# Substitutions in a nanobody against NAD(P)H-quinone oxidoreductase subunit J

The target, subunit J from Prochlorococcus marinus: MNEETQTSELTNTDQGPQIEPGPISKWLNQKGLIHKLLEPDEIGIENLGVDPQQLFKIVSELKMNGFNYLQCQGGYDEGPGLSLVCFYHLMEMKDFNEGDKPREVRLKVFLDRNGSLRVPSLYKLFRGCDWQERETYDMFGINFDGHPHPKRLLMPEDWRGWPLRKDYIQPDFYEMQDAY

The starting nanobody: EVQLVESGGGLVQPGGSLRLSCAASGRTFSDDDMAWYRQAPGKGRELVAGIIRTGYTVYADSVKGRFTISRDNAKNTLYLQMNSLRPEDTAVYYCVAMVEDDDDDDPYGSKIIDYWGQGTLVTVSS

Structure prediction before any mutation:
Amino acid sequence: MNEETQTSELTNTDQGPQIEPGPISKWLNQKGLIHKLLEPDEIGIENLGVDPQQLFKIVSELKMNGFNYLQCQGGYDEGPGLSLVCFYHLMEMKDFNEGDKPREVRLKVFLDRNGSLRVPSLYKLFRGCDWQERETYDMFGINFDGHPHPKRLLMPEDWRGWPLRKDYIQPDFYEMQDAY
Amino acid sequence: EVQLVESGGGLVQPGGSLRLSCAASGRTFSDDDMAWYRQAPGKGRELVAGIIRTGYTVYADSVKGRFTISRDNAKNTLYLQMNSLRPEDTAVYYCVAMVEDDDDDDPYGSKIIDYWGQGTLVTVSS
Repeated sequence: MNEETQTSELTNTDQGPQIEPGPISKWLNQKGLIHKLLEPDEIGIENLGVDPQQLFKIVSELKMNGFNYLQCQGGYDEGPGLSLVCFYHLMEMKDFNEGDKPREVRLKVFLDRNGSLRVPSLYKLFRGCDWQERETYDMFGINFDGHPHPKRLLMPEDWRGWPLRKDYIQPDFYEMQDAY
Repeated sequence: EVQLVESGGGLVQPGGSLRLSCAASGRTFSDDDMAWYRQAPGKGRELVAGIIRTGYTVYADSVKGRFTISRDNAKNTLYLQMNSLRPEDTAVYYCVAMVEDDDDDDPYGSKIIDYWGQGTLVTVSS
């Protein structure tokens, strides 16, 4: 993986590195929609941190302003003792004959693994995220308030634990390992 | 067949009011998000107001406090009440329904398909 480490003296000040607001952040600021700037990804896609109580509102505003495609919803674990992260990749799908580059943005919700682990479901905005939210719940234990089917997707219903957390301890499996 | 038909446009003096209506047919839109867009001469289309199926509304800054979007699900009709009209509001106004692609073959993606009306002209002139 190629990491762009152009850190031209950004960490030498008491204020820390300065991430310039992209066009999506500037637009959200004009709307008074609270968010945090995060480092853009390797290909320059704008990444924004969003509190859970702001998520539904911000996604509603983005959807009504052309972000008509939720390409991906997922989660990841920053490491033991650190946050669980719920992320969303939103895109503007347009006809190419319009000549404009598609707009896209990644939203991230950082959750304290020892806290409530709740975010609003986006099912009422993008029905296609049904399984993605269930998968995220199944793997990480993040709860999606208002989801129509809030249950495990890949693991059995009685499974203990959250398999993609970095502090996960796999249960002892005796049924197939011990079968003779 | 999905159809959106706007009405209520016309000529009005600055400071006046108009109410646009959008009659929808071919599907019940109570579970869809809907919006009004406008296009002034020589400019691109811009969002004026939107209403999510949950009732959450959004407005362009230029119209906030003057325009009100609403819907009547029983009549399958979207409305835009426009008050305190200004010459800058002169445009063709379009009704838009944002319908979710119901393709069960893509469990990891979600796409919205837009249906547009033909537009109704609003002219604000002294």

The site spanned a target helix bearing S60, K63 and M64, a strand at N68 and Y69, and the stretch from Y123 to R127, mixing hydrophobic surface with positive charges. Numbering is sequential along each chain and follows no antibody scheme.

Structures and binding changes alike came from modelling each variant's interface, not from measurement. Each design was made from, and compared with, the best so far, called the parent.

## D33N/Y108H

Binder D33 in CDR1 formed a salt bridge with target K63, while Y108 in CDR3 lay against target Q132 and made a backbone hydrogen bond to it. In the prediction, the double mutant looked like a step backward. It could not be placed confidently on the target, and neither substitution could be blamed alone.

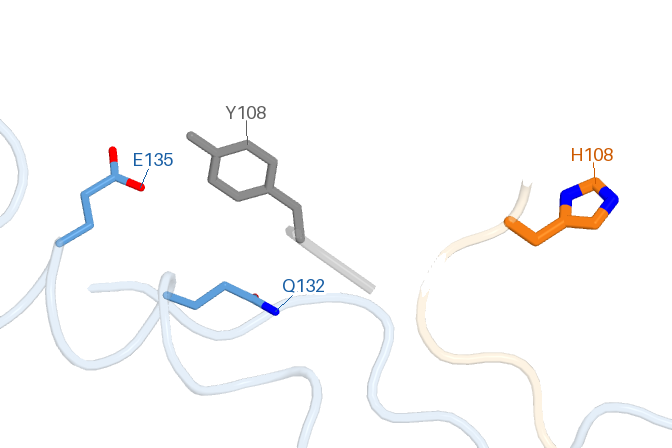
Y108H overlaid on the parent's pose, with the old side chain gray, the new one orange, and target Q132 and E135 blue. Each close-up shows one of several predicted models, with close polar atoms joined by dashes; some don't hold up in repeat predictions, and the text doesn't count them.

## I112F

Binder I112 in CDR3 touched target K63, N68 and F126, and shared a backbone hydrogen bond with N68. The predicted effect was favorable for binding, and this design became the parent.

F112 rested on target K63 and F126. Binder D31 gained a salt bridge with target R127, while binder S110 lost its backbone hydrogen bond with target L70. The gain may have come from the broader ring, the new charge pair, or both.

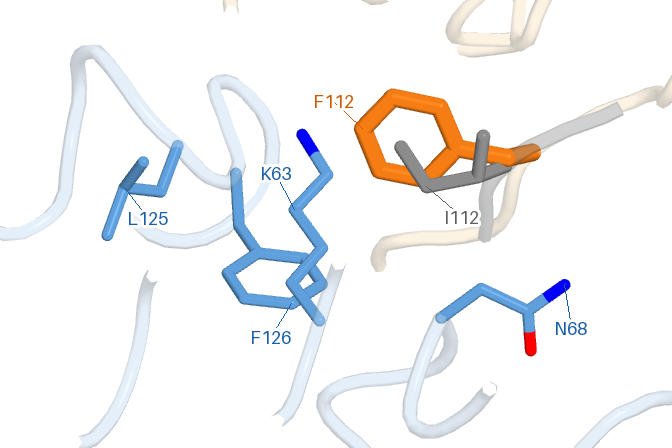
I112F beside target K63, N68, L125 and F126.

## R53F/T54S

In CDR2, binder R53 hydrogen-bonded to the backbone of target K124 but sat near the like charges of K63 and R127; binder T54 leaned on K124. The double mutant was expected to bind far more avidly than the parent, and replaced it.

The pose shifted. F53 lay across target K124, L125 and R127, and S54 touched K124 and hydrogen-bonded to its backbone. Binder Y56 moved from target K57 to F56. Removing the arginine plausibly relieved repulsion, and a ring can lie along the aliphatic stems of lysine and arginine, but this design did not separate the two substitutions.

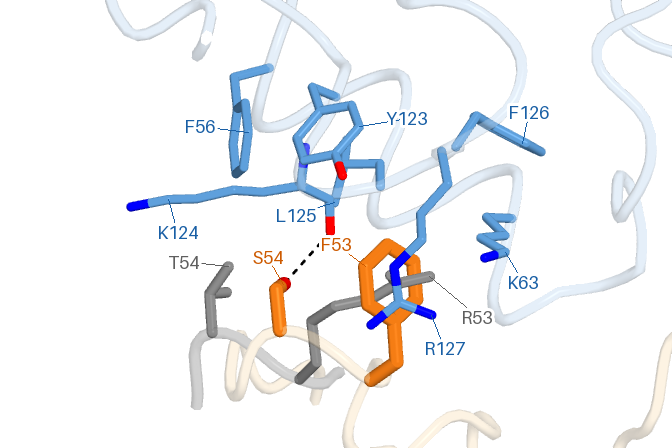
R53F/T54S with target K63 and the stretch from Y123 to R127.

## F53P

Proline replaced the binder ring that covered target K124, L125 and R127. Frankly, the modelled mutant looked like a large step backward. No reliable pose emerged, so the contacts offered no explanation, though proline both removes the ring and could distort the loop.

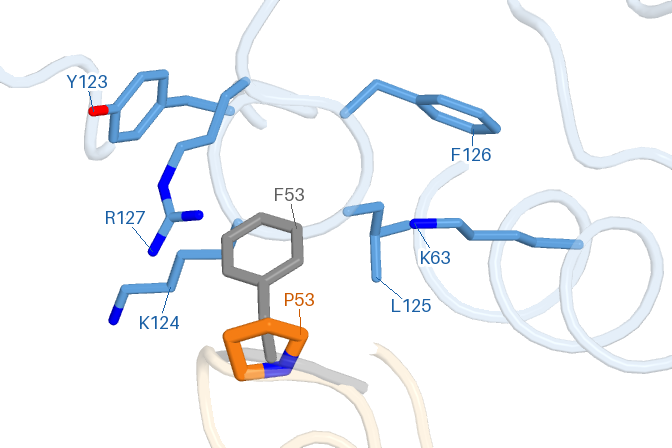
F53P overlaid on the parent's pose, near target K124, L125 and R127.

## F53N

Asparagine put a small polar amide where binder F53 met those same three target residues. The computed effect was strongly unfavorable for binding. N53 only grazed target K124 and R127, the pose moved, and binder S54 lost its hydrogen bond to K124. The amide probably offered too little surface to hold the loop there.

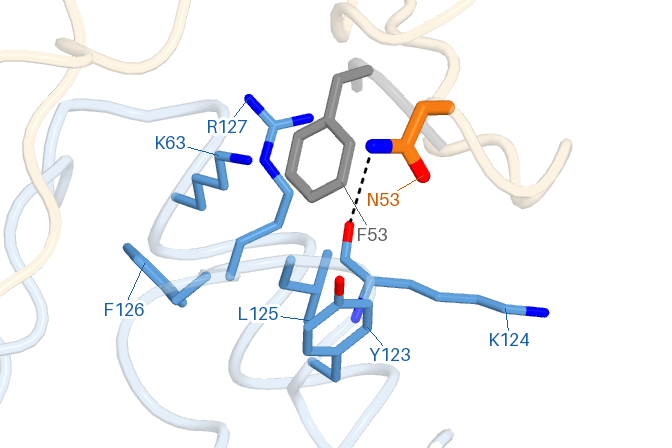
F53N near target K124, L125 and R127.

## F53L

Leucine kept binder position 53 hydrophobic while removing the ring from target K124, L125 and R127. This binder was predicted to bind much less avidly than the parent. In a shifted pose, L53 scarcely reached target R127, and binder S54 lost its hold on K124. Hydrophobicity alone seemed insufficient; the patch apparently needed a broad, flat side chain.

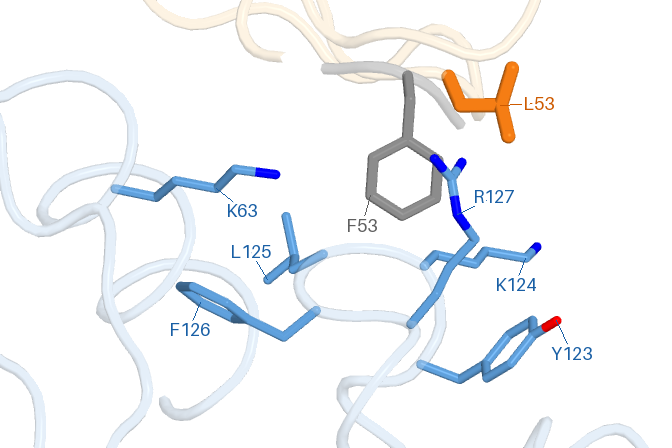
F53L with the target stretch from Y123 to R127.

## V58Y

Binder V58 in CDR2 sat against S60 and M64 of the target helix. In the model, the tyrosine mutant looked like a major setback. Y58 kept only M64, and binder M98 lost its contact with that residue. The ring was perhaps too bulky for the packing around the methionine.

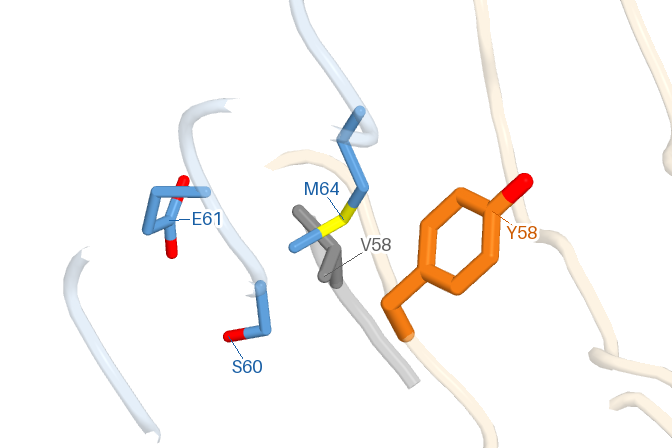
V58Y beside target S60, E61 and M64.

## I52Y

Binder I52 in CDR2 touched target S60, M64 and L125. The substitution was computed to favor binding and was carried forward. Y52 kept those contacts, added target K63, and hydrogen-bonded to the backbone of S60 and M64. Either fuller packing between the helix and L125 or the new hydrogen bonds could have explained the gain.

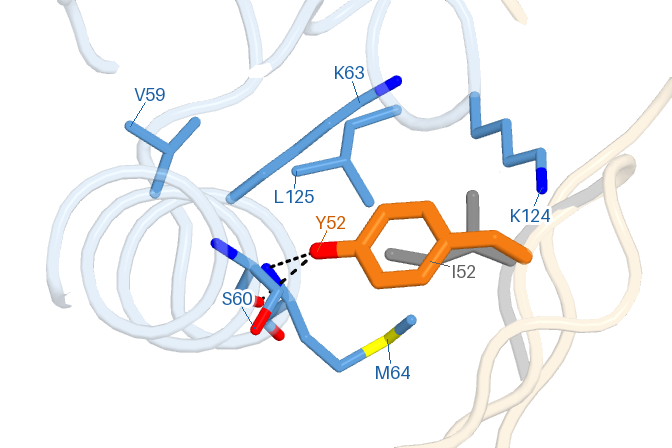
I52Y among target S60, K63, M64 and L125.

## Y52L

Leucine replaced the binder tyrosine that bridged the target helix and L125. The mutant was expected to bind far less avidly than the parent. L52 touched only L125, while binder V58 lost target S60 and binder M98 lost target M64. Leucine apparently lacked the shape to engage the helix, which even isoleucine had reached.

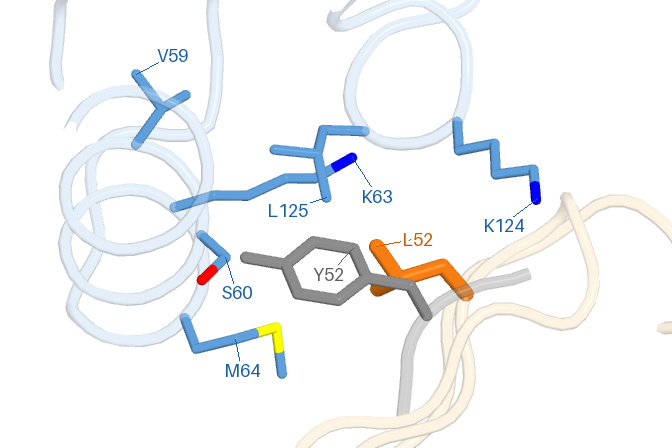
Y52L with target S60, K63, M64 and L125.

## V58L

Leucine lengthened the binder valine resting on target S60 and M64. Honestly, the prediction looked like a wash, and the parent kept V58. L58 retained both contacts and added target E61 to no evident benefit. The position seemed to have room for a slightly larger aliphatic group, though not for tyrosine.

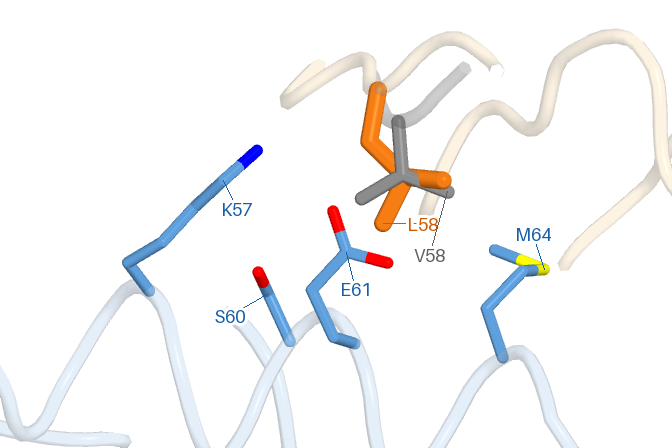
V58L beside target K57, S60, E61 and M64.

## F53Y

Tyrosine added a hydroxyl to the binder ring lying on target K124, L125 and R127. The predicted effect on binding was neutral, so F53 stayed. Y53 held K124 and R127, and traded the L125 contact for a hydrogen bond to the backbone of target Y123. This supported the aromatic ring as the feature that mattered.

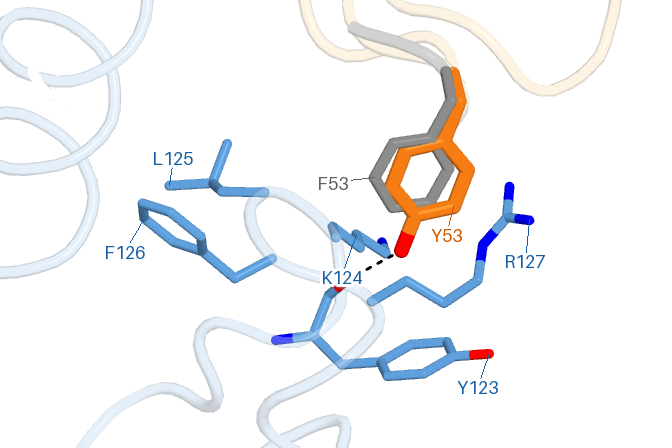
F53Y near target Y123, K124, L125 and R127.

## F112Y

In the current parent, binder F112 had come to rest on target N68, Y69 and M93. With tyrosine there, the binder was expected to bind about as avidly as the parent, which was retained. Y112 touched the same residues, suggesting that the ring did the work and the hydroxyl was simply tolerated.

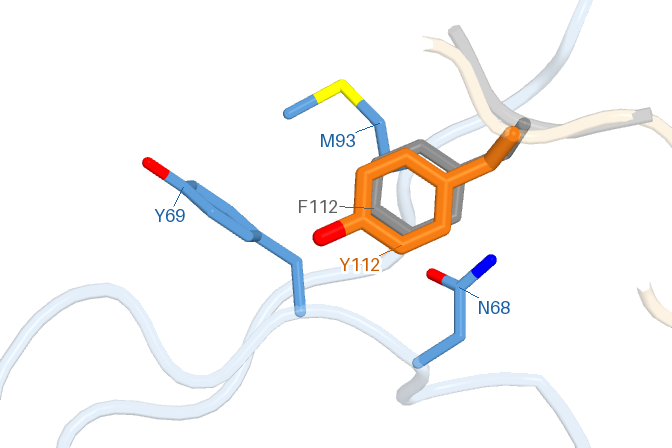
F112Y beside target N68, Y69 and M93.

## S54T/F112S

Binder S54 touched target K124 and hydrogen-bonded to its backbone, while binder F112 covered target N68, Y69 and M93. As modelled, the double mutant looked like a long step backward.

T54 still touched K124 but without the hydrogen bond, and S112 merely brushed N68. The pose shifted, and binder D31 exchanged its salt bridge with target R127 for a backbone hydrogen bond. Losing the ring was a plausible cause, but the threonine may have contributed too.

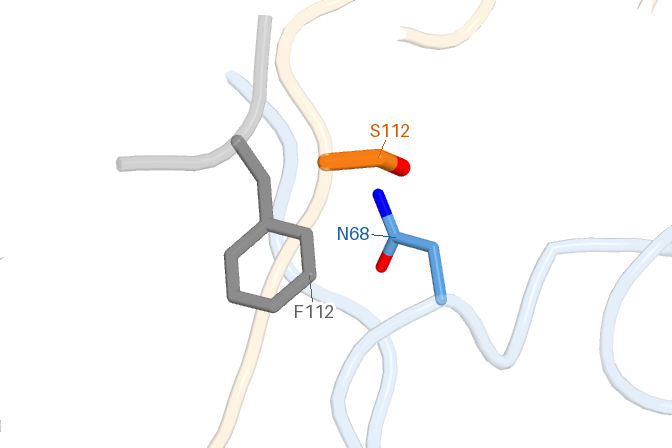
F112S near target N68, with the parent overlaid on the new pose.

## Y52F

Phenylalanine removed the hydroxyl from binder Y52, which hydrogen-bonded to the backbone of target S60 and M64. The computed effect was neutral for binding, and the parent kept Y52. F52 lost those bonds yet still pressed against target S60, K63, M64 and L125. The earlier gain over isoleucine therefore probably came mostly from the ring filling this space.

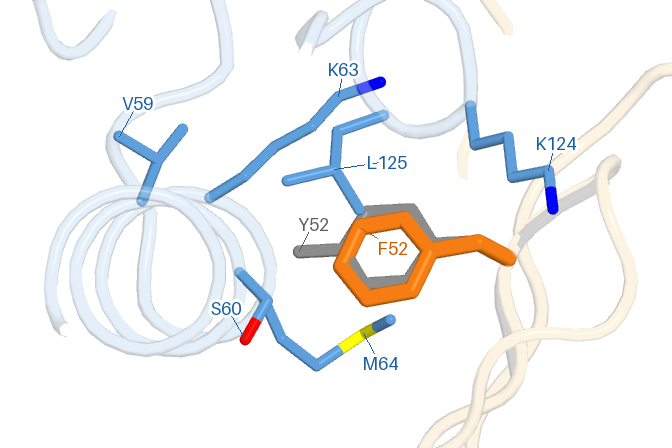
Y52F among target S60, K63, M64 and L125.

## Y59L

Binder Y59 in CDR2 made only glancing contact with target E61. The leucine mutant was predicted to bind about as avidly as the parent and was not adopted. L59 was just as marginal against E61, as one would expect for a side chain at the rim of the interface.

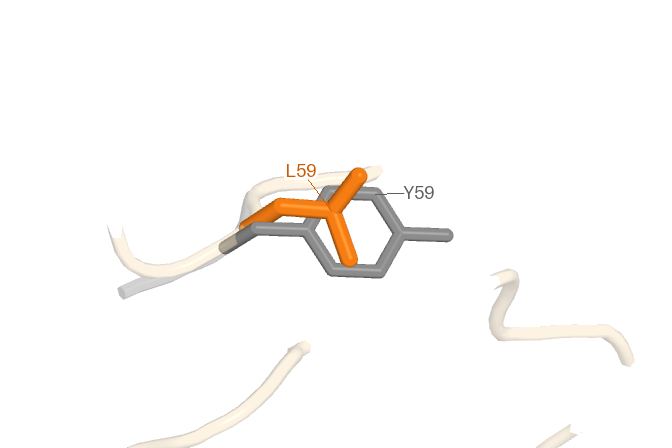
Y59L, with no target residue close enough to be drawn.

## D33Y

A large, neutral ring replaced the binder carboxylate paired with target K63. In the prediction, this mutant looked much worse than the parent. Its placement was too uncertain for contacts to be read, so the lost charge and the added bulk both remained possible causes.

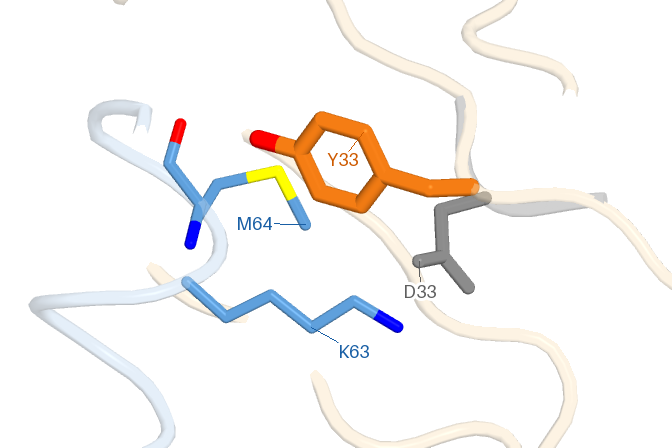
D33Y overlaid on the parent's pose, near target K63 and M64.

## D33S

Serine put a small, neutral side chain where binder D33 paired with target K63. The predicted effect was unfavorable for binding, and D33 stayed. S33 only skimmed target M64, and a new hydrogen bond from binder Y37 to the M64 backbone did not compensate. Since serine added no bulk, the missing salt bridge was the likeliest explanation.

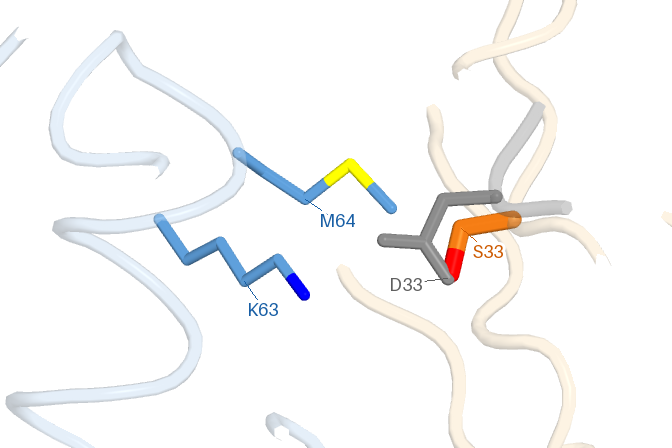
D33S near target K63 and M64.

## The final design and what the target favored

The best design carried I52Y/R53F/T54S/I112F: EVQLVESGGGLVQPGGSLRLSCAASGRTFSDDDMAWYRQAPGKGRELVAGIYFSGYTVYADSVKGRFTISRDNAKNTLYLQMNSLRPEDTAVYYCVAMVEDDDDDDPYGSKFIDYWGQGTLVTVSS

Its interface was modelled with confidence, and it was predicted to bind far better than the starting nanobody.

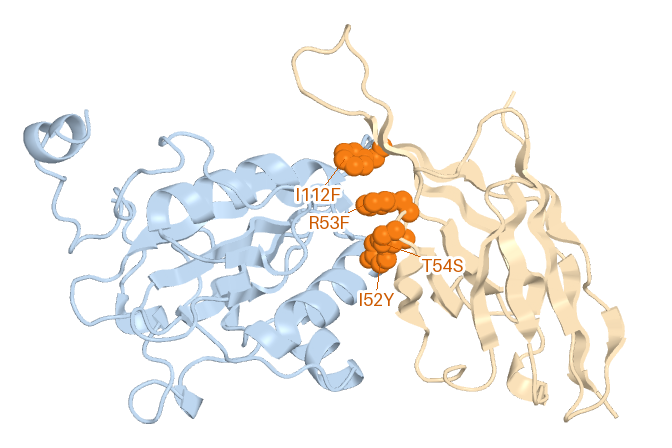
The final complex, with the target pale blue, the binder pale orange, and the side chains that differ from the start as orange spheres.

The predictions favored aromatic rings at three binder positions: 52 between the target helix and L125, 53 across target K124, L125 and R127, and 112 against target N68, Y69 and M93. Phenylalanine and tyrosine served about equally at each, so shape appeared to count for more than extra hydrogen bonds.

Around those rings, they favored an aspartate at binder 33 facing target K63, and valine or leucine at binder 58 against target S60 and M64. Binder D31 paired with target R127 and binder S54 bonded to the backbone of target K124, although neither was tested alone. Binder position 59 seemed to matter little.

The predictions argued against leucine at binder 52, proline, asparagine or leucine at 53, tyrosine at 58, and removing the charge at 33. On the weaker evidence of paired substitutions, they also disfavored a small polar residue at 112 and a positive charge at 53, next to the target's own K63 and R127.